The target is accessory Sec system protein Asp3 from Lactobacillus.

Target sequence: MLYFGKERILTSSDGSGMKWNLLDGTADFRDAIHPYDSPIETNVKSPYGNRCFHGEKAWNYMAFPVKLIEGKTYCFSLSIRFANTAHYDMRGYDGDEVQFIKPHLFTDLSKVPVNEWLRPYAIFKAKKTTTYNMAISPADSIKADYGDYMLVEGDIPAEWNYSLKDFRKLVGGVNSPFIYRYSPELEVA

Starting minibinder: DRPLKIIASDIIMVDGITANLMAVLDTETGDIYILRHGADPNHPKVKKRLAKLFKEFDELLRQ

Here is the predicted structure of the unmutated complex.
Amino acid sequence: MLYFGKERILTSSDGSGMKWNLLDGTADFRDAIHPYDSPIETNVKSPYGNRCFHGEKAWNYMAFPVKLIEGKTYCFSLSIRFANTAHYDMRGYDGDEVQFIKPHLFTDLSKVPVNEWLRPYAIFKAKKTTTYNMAISPADSIKADYGDYMLVEGDIPAEWNYSLKDFRKLVGGVNSPFIYRYSPELEVA
Amino acid sequence: DRPLKIIASDIIMVDGITANLMAVLDTETGDIYILRHGADPNHPKVKKRLAKLFKEFDELLRQ
Repeated sequence: MLYFGKERILTSSDGSGMKWNLLDGTADFRDAIHPYDSPIETNVKSPYGNRCFHGEKAWNYMAFPVKLIEGKTYCFSLSIRFANTAHYDMRGYDGDEVQFIKPHLFTDLSKVPVNEWLRPYAIFKAKKTTTYNMAISPADSIKADYGDYMLVEGDIPAEWNYSLKDFRKLVGGVNSPFIYRYSPELEVA
Repeated sequence: DRPLKIIASDIIMVDGITANLMAVLDTETGDIYILRHGADPNHPKVKKRLAKLFKEFDELLRQ
């Protein structure tokens, strides 16, 4: 469940508090798929320190392709900060590829706090093994910042994290400061 | 692909930004990677939690 307030702490000495993201490239939207007329650029950083996009129209969005496996349940979450309110909901819809168990990110956008980061989630089941474009499409009357897309298997929302593929790029890249064995002194770099 | 296992994690929100701290073990090589993402590493709460993680990591390797 999302918490907004003074302090939030999650600690796990066995790593069970974090999962790998099934979505690649969510920290910076690099290689994300988007319609032409891309989302509006913004300098706003998400609660996880990631890049956001700003949406003001139904087609201002980013999509993340992901392989879904038939019969499995998935939980999608994101960080969103509304600039205004509206008189409708925000939800996923059943289709040929997915069936939602918990479709609503928000049941009533007239009651959302504005200028405050929220972390809603949706739960769905894959109806077939396929590549699915994980996305949230803004509506024409909603202005908001979006970021920290997170997808995991199961029915419990997880804290945002890199995908396994993205983590491997960080470990193998020239700008990865922490490749470390047996020593805490690498944490100062 | 090599199995990478998250063996420790710590997440704390400071000033509206999280500090995501985790240790990841490469089970084939024994390499341990420590990642810090998000909040300012110089923030006192982040420094305290990072130091705790490195202590746990150091203790884990001494087993």

Every structure and every effect on binding described here comes from computation, not from experiment.

The first mutant of the starting design, our initial reference, changes binder histidine 37 to proline and phenylalanine 54 to lysine. His37, on strand 3, hydrogen-bonds to the target's Asn50, Tyr162 and Tyr48 backbone, while Phe54, on the helix, rests against target Tyr180. When introduced, these edits are predicted to impair binding severely. No reliable bound arrangement emerges. Proline cannot make those hydrogen bonds and probably distorts the strand, though its effect is not isolated.

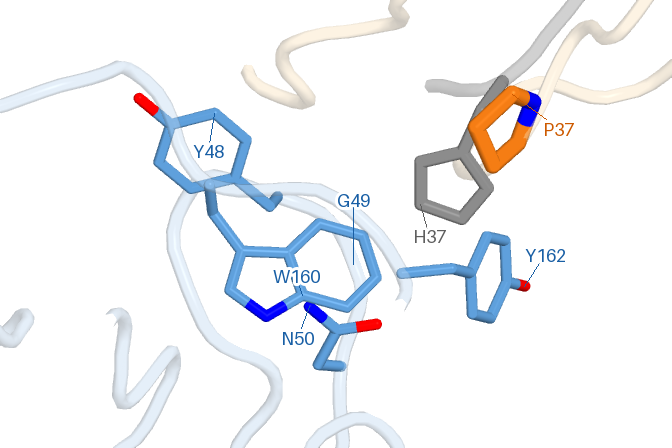
Histidine 37 to proline, old side chain gray and new orange, with target Tyr48, Asn50, Trp160 and Tyr162 in blue. In every panel, a dashed line is a polar contact in that particular model; the description keeps to bonds found in a majority of the models.

Next come proline 3 to arginine, isoleucine 6 to asparagine and aspartate 10 to asparagine. Loop residue Pro3 grazes target Arg168; on strand 1, Ile6 lies against target Gly15, Met18, Lys19 and Trp20, and Asp10 hydrogen-bonds to target Thr11. Once edited, the binder is expected to grip far more loosely than the reference. Its placement becomes uncertain, plausibly because asparagine suits the greasy Met18 and Trp20 poorly.

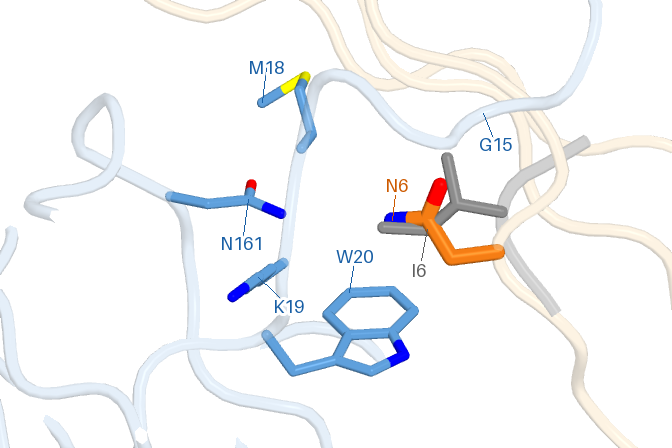
Isoleucine 6 to asparagine, overlaid on the reference pose, near target Met18, Lys19 and Trp20.

Isoleucine 6 to threonine alters the same contact, together with methionine 13 to aspartate, where strand 1 skims target Lys6 and Glu7. With these edits, the modelled hold loosens greatly. No dependable complex results, and a polar residue at position 6 is again a suspect.

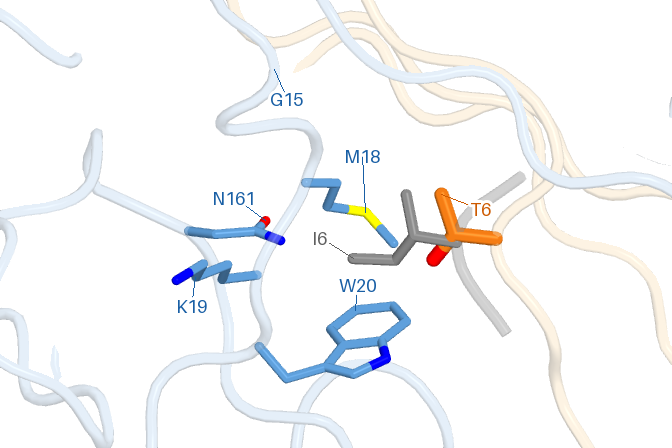
Isoleucine 6 to threonine beside target Met18, Lys19 and Trp20.

On strand 3, tyrosine 33 to histidine accompanies isoleucine 34 to glycine. Tyr33 nestles among target Phe167, Val171 and Ile179, while Ile34 brushes target Phe178 and Tyr180. With both applied, predicted binding is reduced. The binder cannot be placed with confidence. Histidine may cover the hydrophobic patch less well, and glycine may destabilize the strand.

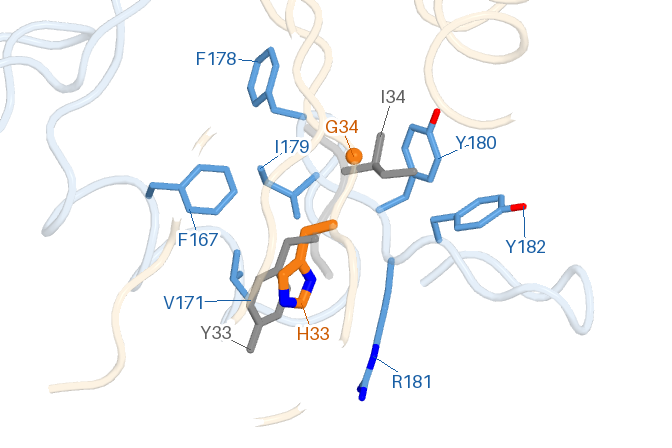
Tyrosine 33 to histidine and isoleucine 34 to glycine, with target Phe167, Val171, Ile179 and Tyr180.

Another mutant changes leucine 35 to phenylalanine and arginine 49 to tyrosine. Leu35, on strand 3, contacts target Tyr162; helical Arg49 just reaches target Thr11. In this binder, the pair is predicted to impair binding. Phe35 keeps its partner and adds target Phe167, while Tyr49 has no lasting contact. These contacts do not explain the loss.

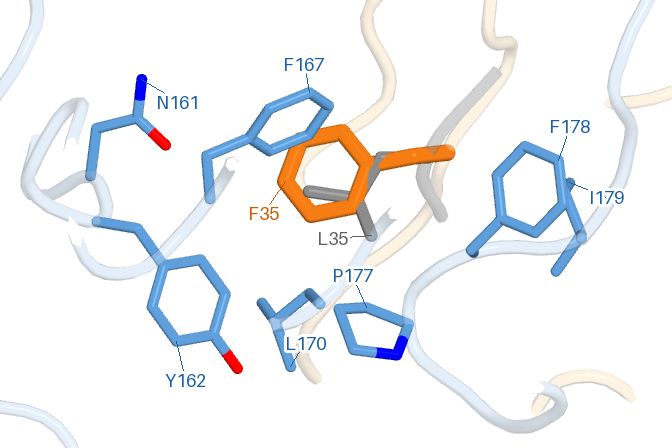
Leucine 35 to phenylalanine among target Tyr162, Phe167, Leu170 and Ile179.

Alanine 8 to isoleucine comes with phenylalanine 54 to glycine. Ala8, on strand 1, lightly meets the target loop from Ser12 to Gly15, and Phe54 leans on target Tyr180. Once these edits are made, the computed grip is looser than the reference's. Ile8 stays peripheral and Gly54 loses contact; glycine may also weaken the helix.

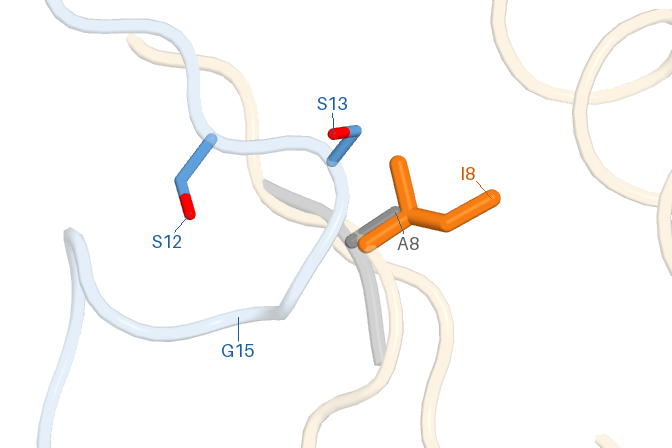
Alanine 8 to isoleucine near target Ser12, Ser13 and Gly15.

Alanine 8 to histidine, beside that same loop, joins isoleucine 11 to threonine and leucine 50 to arginine. Ile11 pairs its backbone with target Leu10 and contacts target Met18 and Glu159, whereas helical Leu50 has no regular partner. With these edits, the predicted hold loosens. His8 gains a hydrogen bond to the target's Ser13 backbone and Arg50 remains unengaged. Thr11 loses both the pairing and the close packing, which is the likelier cause.

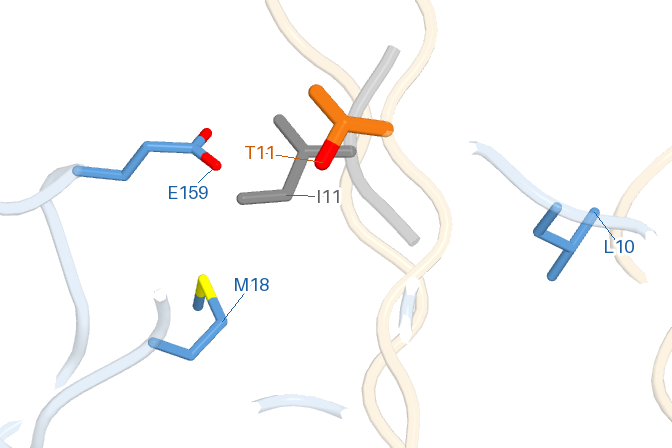
Isoleucine 11 to threonine with target Leu10, Met18 and Glu159.

Serine 9 to leucine is combined with isoleucine 34 to phenylalanine. Ser9 pairs its backbone with target Ser12 and touches target Met18; Ile34 only skirts target Phe178 and Tyr180. With both applied, binding is expected to be reduced. No convincing placement is found, perhaps because the larger side chains crowd the interface.

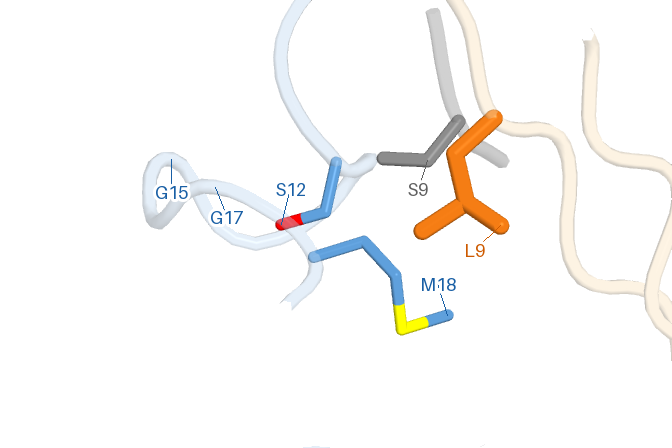
Serine 9 to leucine near target Ser12, Gly15, Gly17 and Met18.

The next mutant changes arginine 2 to glutamate and aspartate 10 to serine. Loop residue Arg2 glances off target Arg168, and Asp10 hydrogen-bonds to target Thr11. When introduced, these edits are predicted to improve binding, and this becomes the reference. Glu2 meets target Leu164, while Ser10 keeps the hydrogen bond and settles against Thr11. Binder Met13 and Val14 reach target Arg8 and Glu7, though binder Asn20 loses its bond to the target's Trp160 backbone. Removing a positive charge near Arg168 may help, as may serine's closer fit.

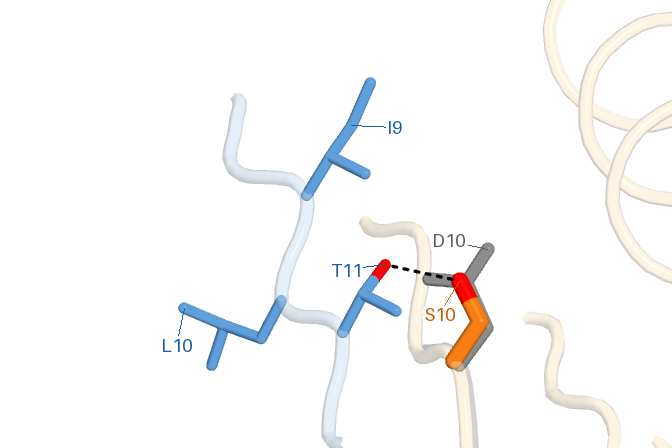
Aspartate 10 to serine beside target Ile9, Leu10 and Thr11.

To this reference are added leucine 4 to methionine, phenylalanine 54 to lysine and phenylalanine 57 to valine. Leu4, on strand 1, hydrogen-bonds through its backbone to target Trp20 and contacts the target's helical Leu164, Phe167 and Arg168. Phe54 touches target Tyr180, while Phe57 here has no consistent partner. So edited, the binder is expected to grip more tightly, and it becomes the reference. Met4 now lies against Trp20 in place of Phe167, Lys54 and Val57 meet target Tyr182, and binder Asn20 regains its bond, though the recent contacts of binder Glu2, Met13 and Val14 lapse. Flexible methionine may fit better, or the helix may. Since Lys54 is tolerated here, proline probably caused the first mutant's loss.

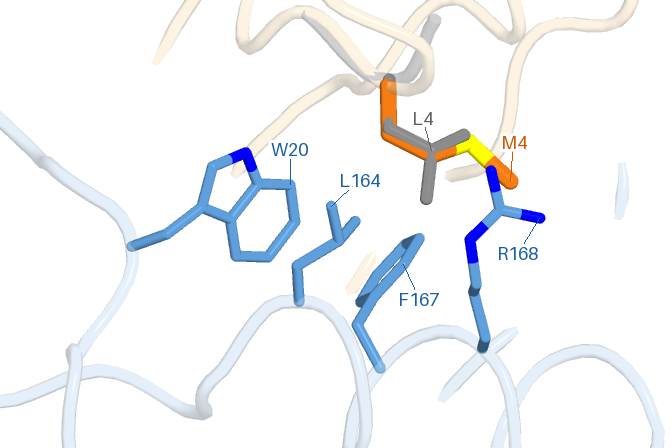
Leucine 4 to methionine among target Trp20, Leu164, Phe167 and Arg168.

Methionine 4 to lysine follows, with isoleucine 12 to methionine and tyrosine 33 to isoleucine. Met4 contacts target Trp20, Leu164 and Arg168, Ile12 meets target Ile9, and Tyr33 now covers target Val171, Ile179 and Arg181. With these edits, the modelled hold loosens sharply. Lys4 trades Arg168 for target Phe167, Met12 disengages, and Ile33 reaches only target Phe167 and Val171. Binder Thr18 also loses its backbone pairing with target Pro47. Charge repulsion near Arg168 and loss of the tyrosine ring could both contribute.

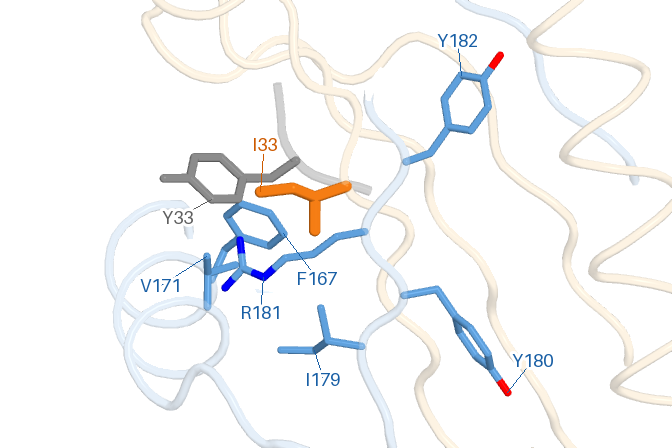
Tyrosine 33 to isoleucine with target Phe167, Val171, Ile179 and Arg181.

Methionine 13 to lysine is paired with lysine 54 to glutamate. Met13 touches target Gly5 and pairs its backbone with target Arg8; Lys54 lies along target Tyr182. With both applied, predicted binding is roughly maintained, and the reference stays. The binder shifts: Lys13 disengages, while Glu54 keeps Tyr182 and hydrogen-bonds to target Tyr180. Binder Asp58 and Leu61 also gain contacts, so gains along the helix may offset losses on the strands.

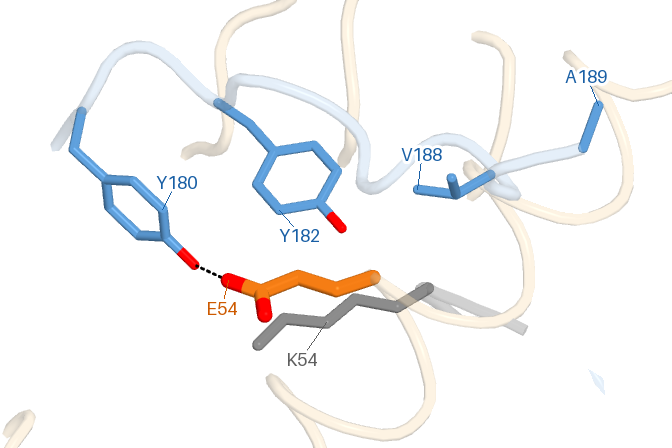
Lysine 54 to glutamate near target Tyr180 and Tyr182.

Another mutant combines methionine 4 to phenylalanine, valine 24 to tyrosine and tyrosine 33 to isoleucine. Val24, on strand 2, contacts target Trp20 and Phe167; Met4 shares Trp20, and Tyr33 spans target Val171, Ile179 and Arg181. Once these edits are made, the computed grip is looser than the reference's. Phe4 reaches Phe167 and Val171, Tyr24 hydrogen-bonds to target Asn161, and Ile33 again misses Ile179. The binder shifts, gaining backbone bonds along strand 1 but separating its Ile11 from target Met18 and its Thr18 from target Tyr48. The added bulk may be displacing it.

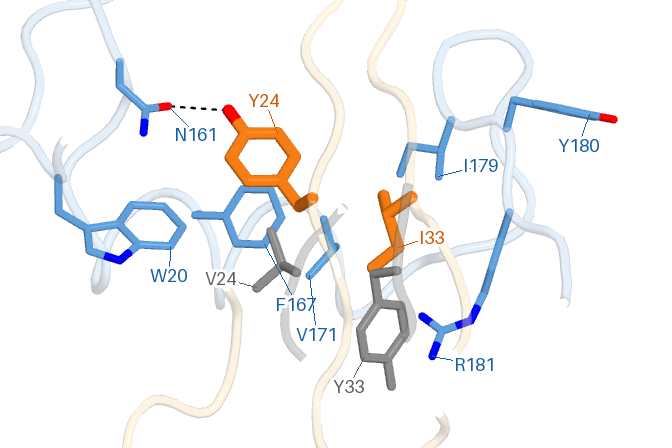
Tyrosine 33 to isoleucine and valine 24 to tyrosine, with target Trp20, Asn161, Phe167 and Ile179.

Methionine 4 to leucine and isoleucine 12 to valine replace side chains lying against target Trp20 and Ile9, respectively. With these edits, the predicted hold loosens. Leu4 contacts the target helix but leaves Trp20, and the shorter Val12 no longer holds Ile9. This fits a preference for methionine at position 4, although position 12 could equally be responsible.

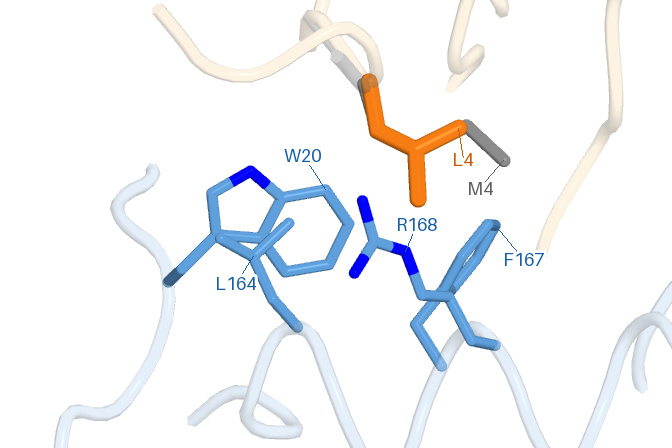
Methionine 4 to leucine among target Trp20, Leu164, Phe167 and Arg168.

Threonine 18 to lysine comes with arginine 36 to valine. Thr18, on strand 2, hydrogen-bonds to the target's Pro47 backbone and touches target Tyr48. Arg36, on strand 3, pairs its backbone with target Phe178 and leans on target Tyr180. With both applied, binding is predicted to be enhanced, making this the reference. Both backbone pairings persist, and Lys18 keeps Tyr48 while forming a salt bridge with target Glu159. Binder Ile17 gains target Tyr48 and Gly49, whereas Val36 gives up Tyr180 and binder Asn20 loses its bond to target Trp160. The salt bridge is a plausible cause, though valine's preference for strands may also help.

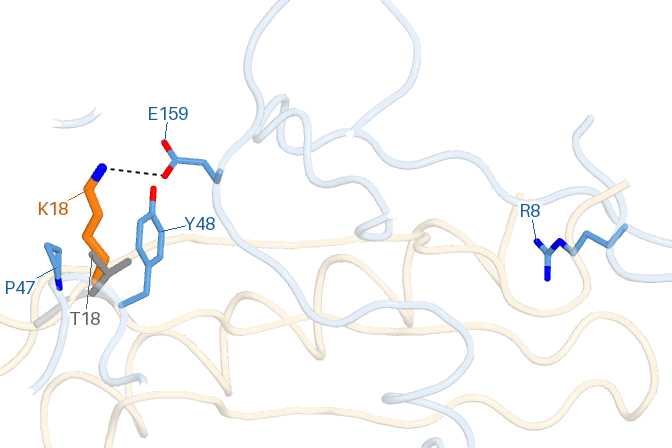
Threonine 18 to lysine with target Arg8, Pro47, Tyr48 and Glu159.

This mutant is the best design overall: DEPMKIIASSIIMVDGIKANLMAVLDTETGDIYILVHGADPNHPKVKKRLAKLKKEVDELLRQ

It differs from the start by Glu2, Met4, Ser10, Lys18, Val36, Lys54 and Val57. Its interface is modelled with confidence, and its predicted binding is far better than the start's.

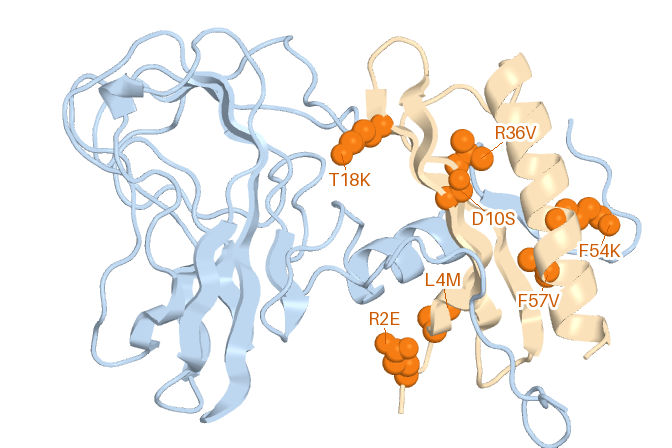
The final complex, target pale blue and binder pale orange, with side chains that differ from the start as orange spheres.

The predictions favor a binder whose strands pair with the target backbone at Ser12, Pro47, Phe178, Tyr180 and Tyr182, and whose hydrophobic side chains cover target Met18, Trp20 and the helix around Phe167. On the binder, that means methionine at 4 and 22, isoleucine at 6 and 11, aliphatic residues at 24 and 35, and tyrosine at 33. Around this core they favor the hydrogen bonds of binder Ser10 and His37, and a lysine at 18 facing target Glu159. The binder helix lies against target Tyr182 and needs no aromatic ring at 54 or 57.

The predictions disfavor polar residues at binder positions 6 and 11, replacing Ile12 or Tyr33, extra bulk at 9, 24 or 35, and proline or glycine within strand 3 or glycine in the helix. Because every mutant combines edits, each of these preferences remains an inference.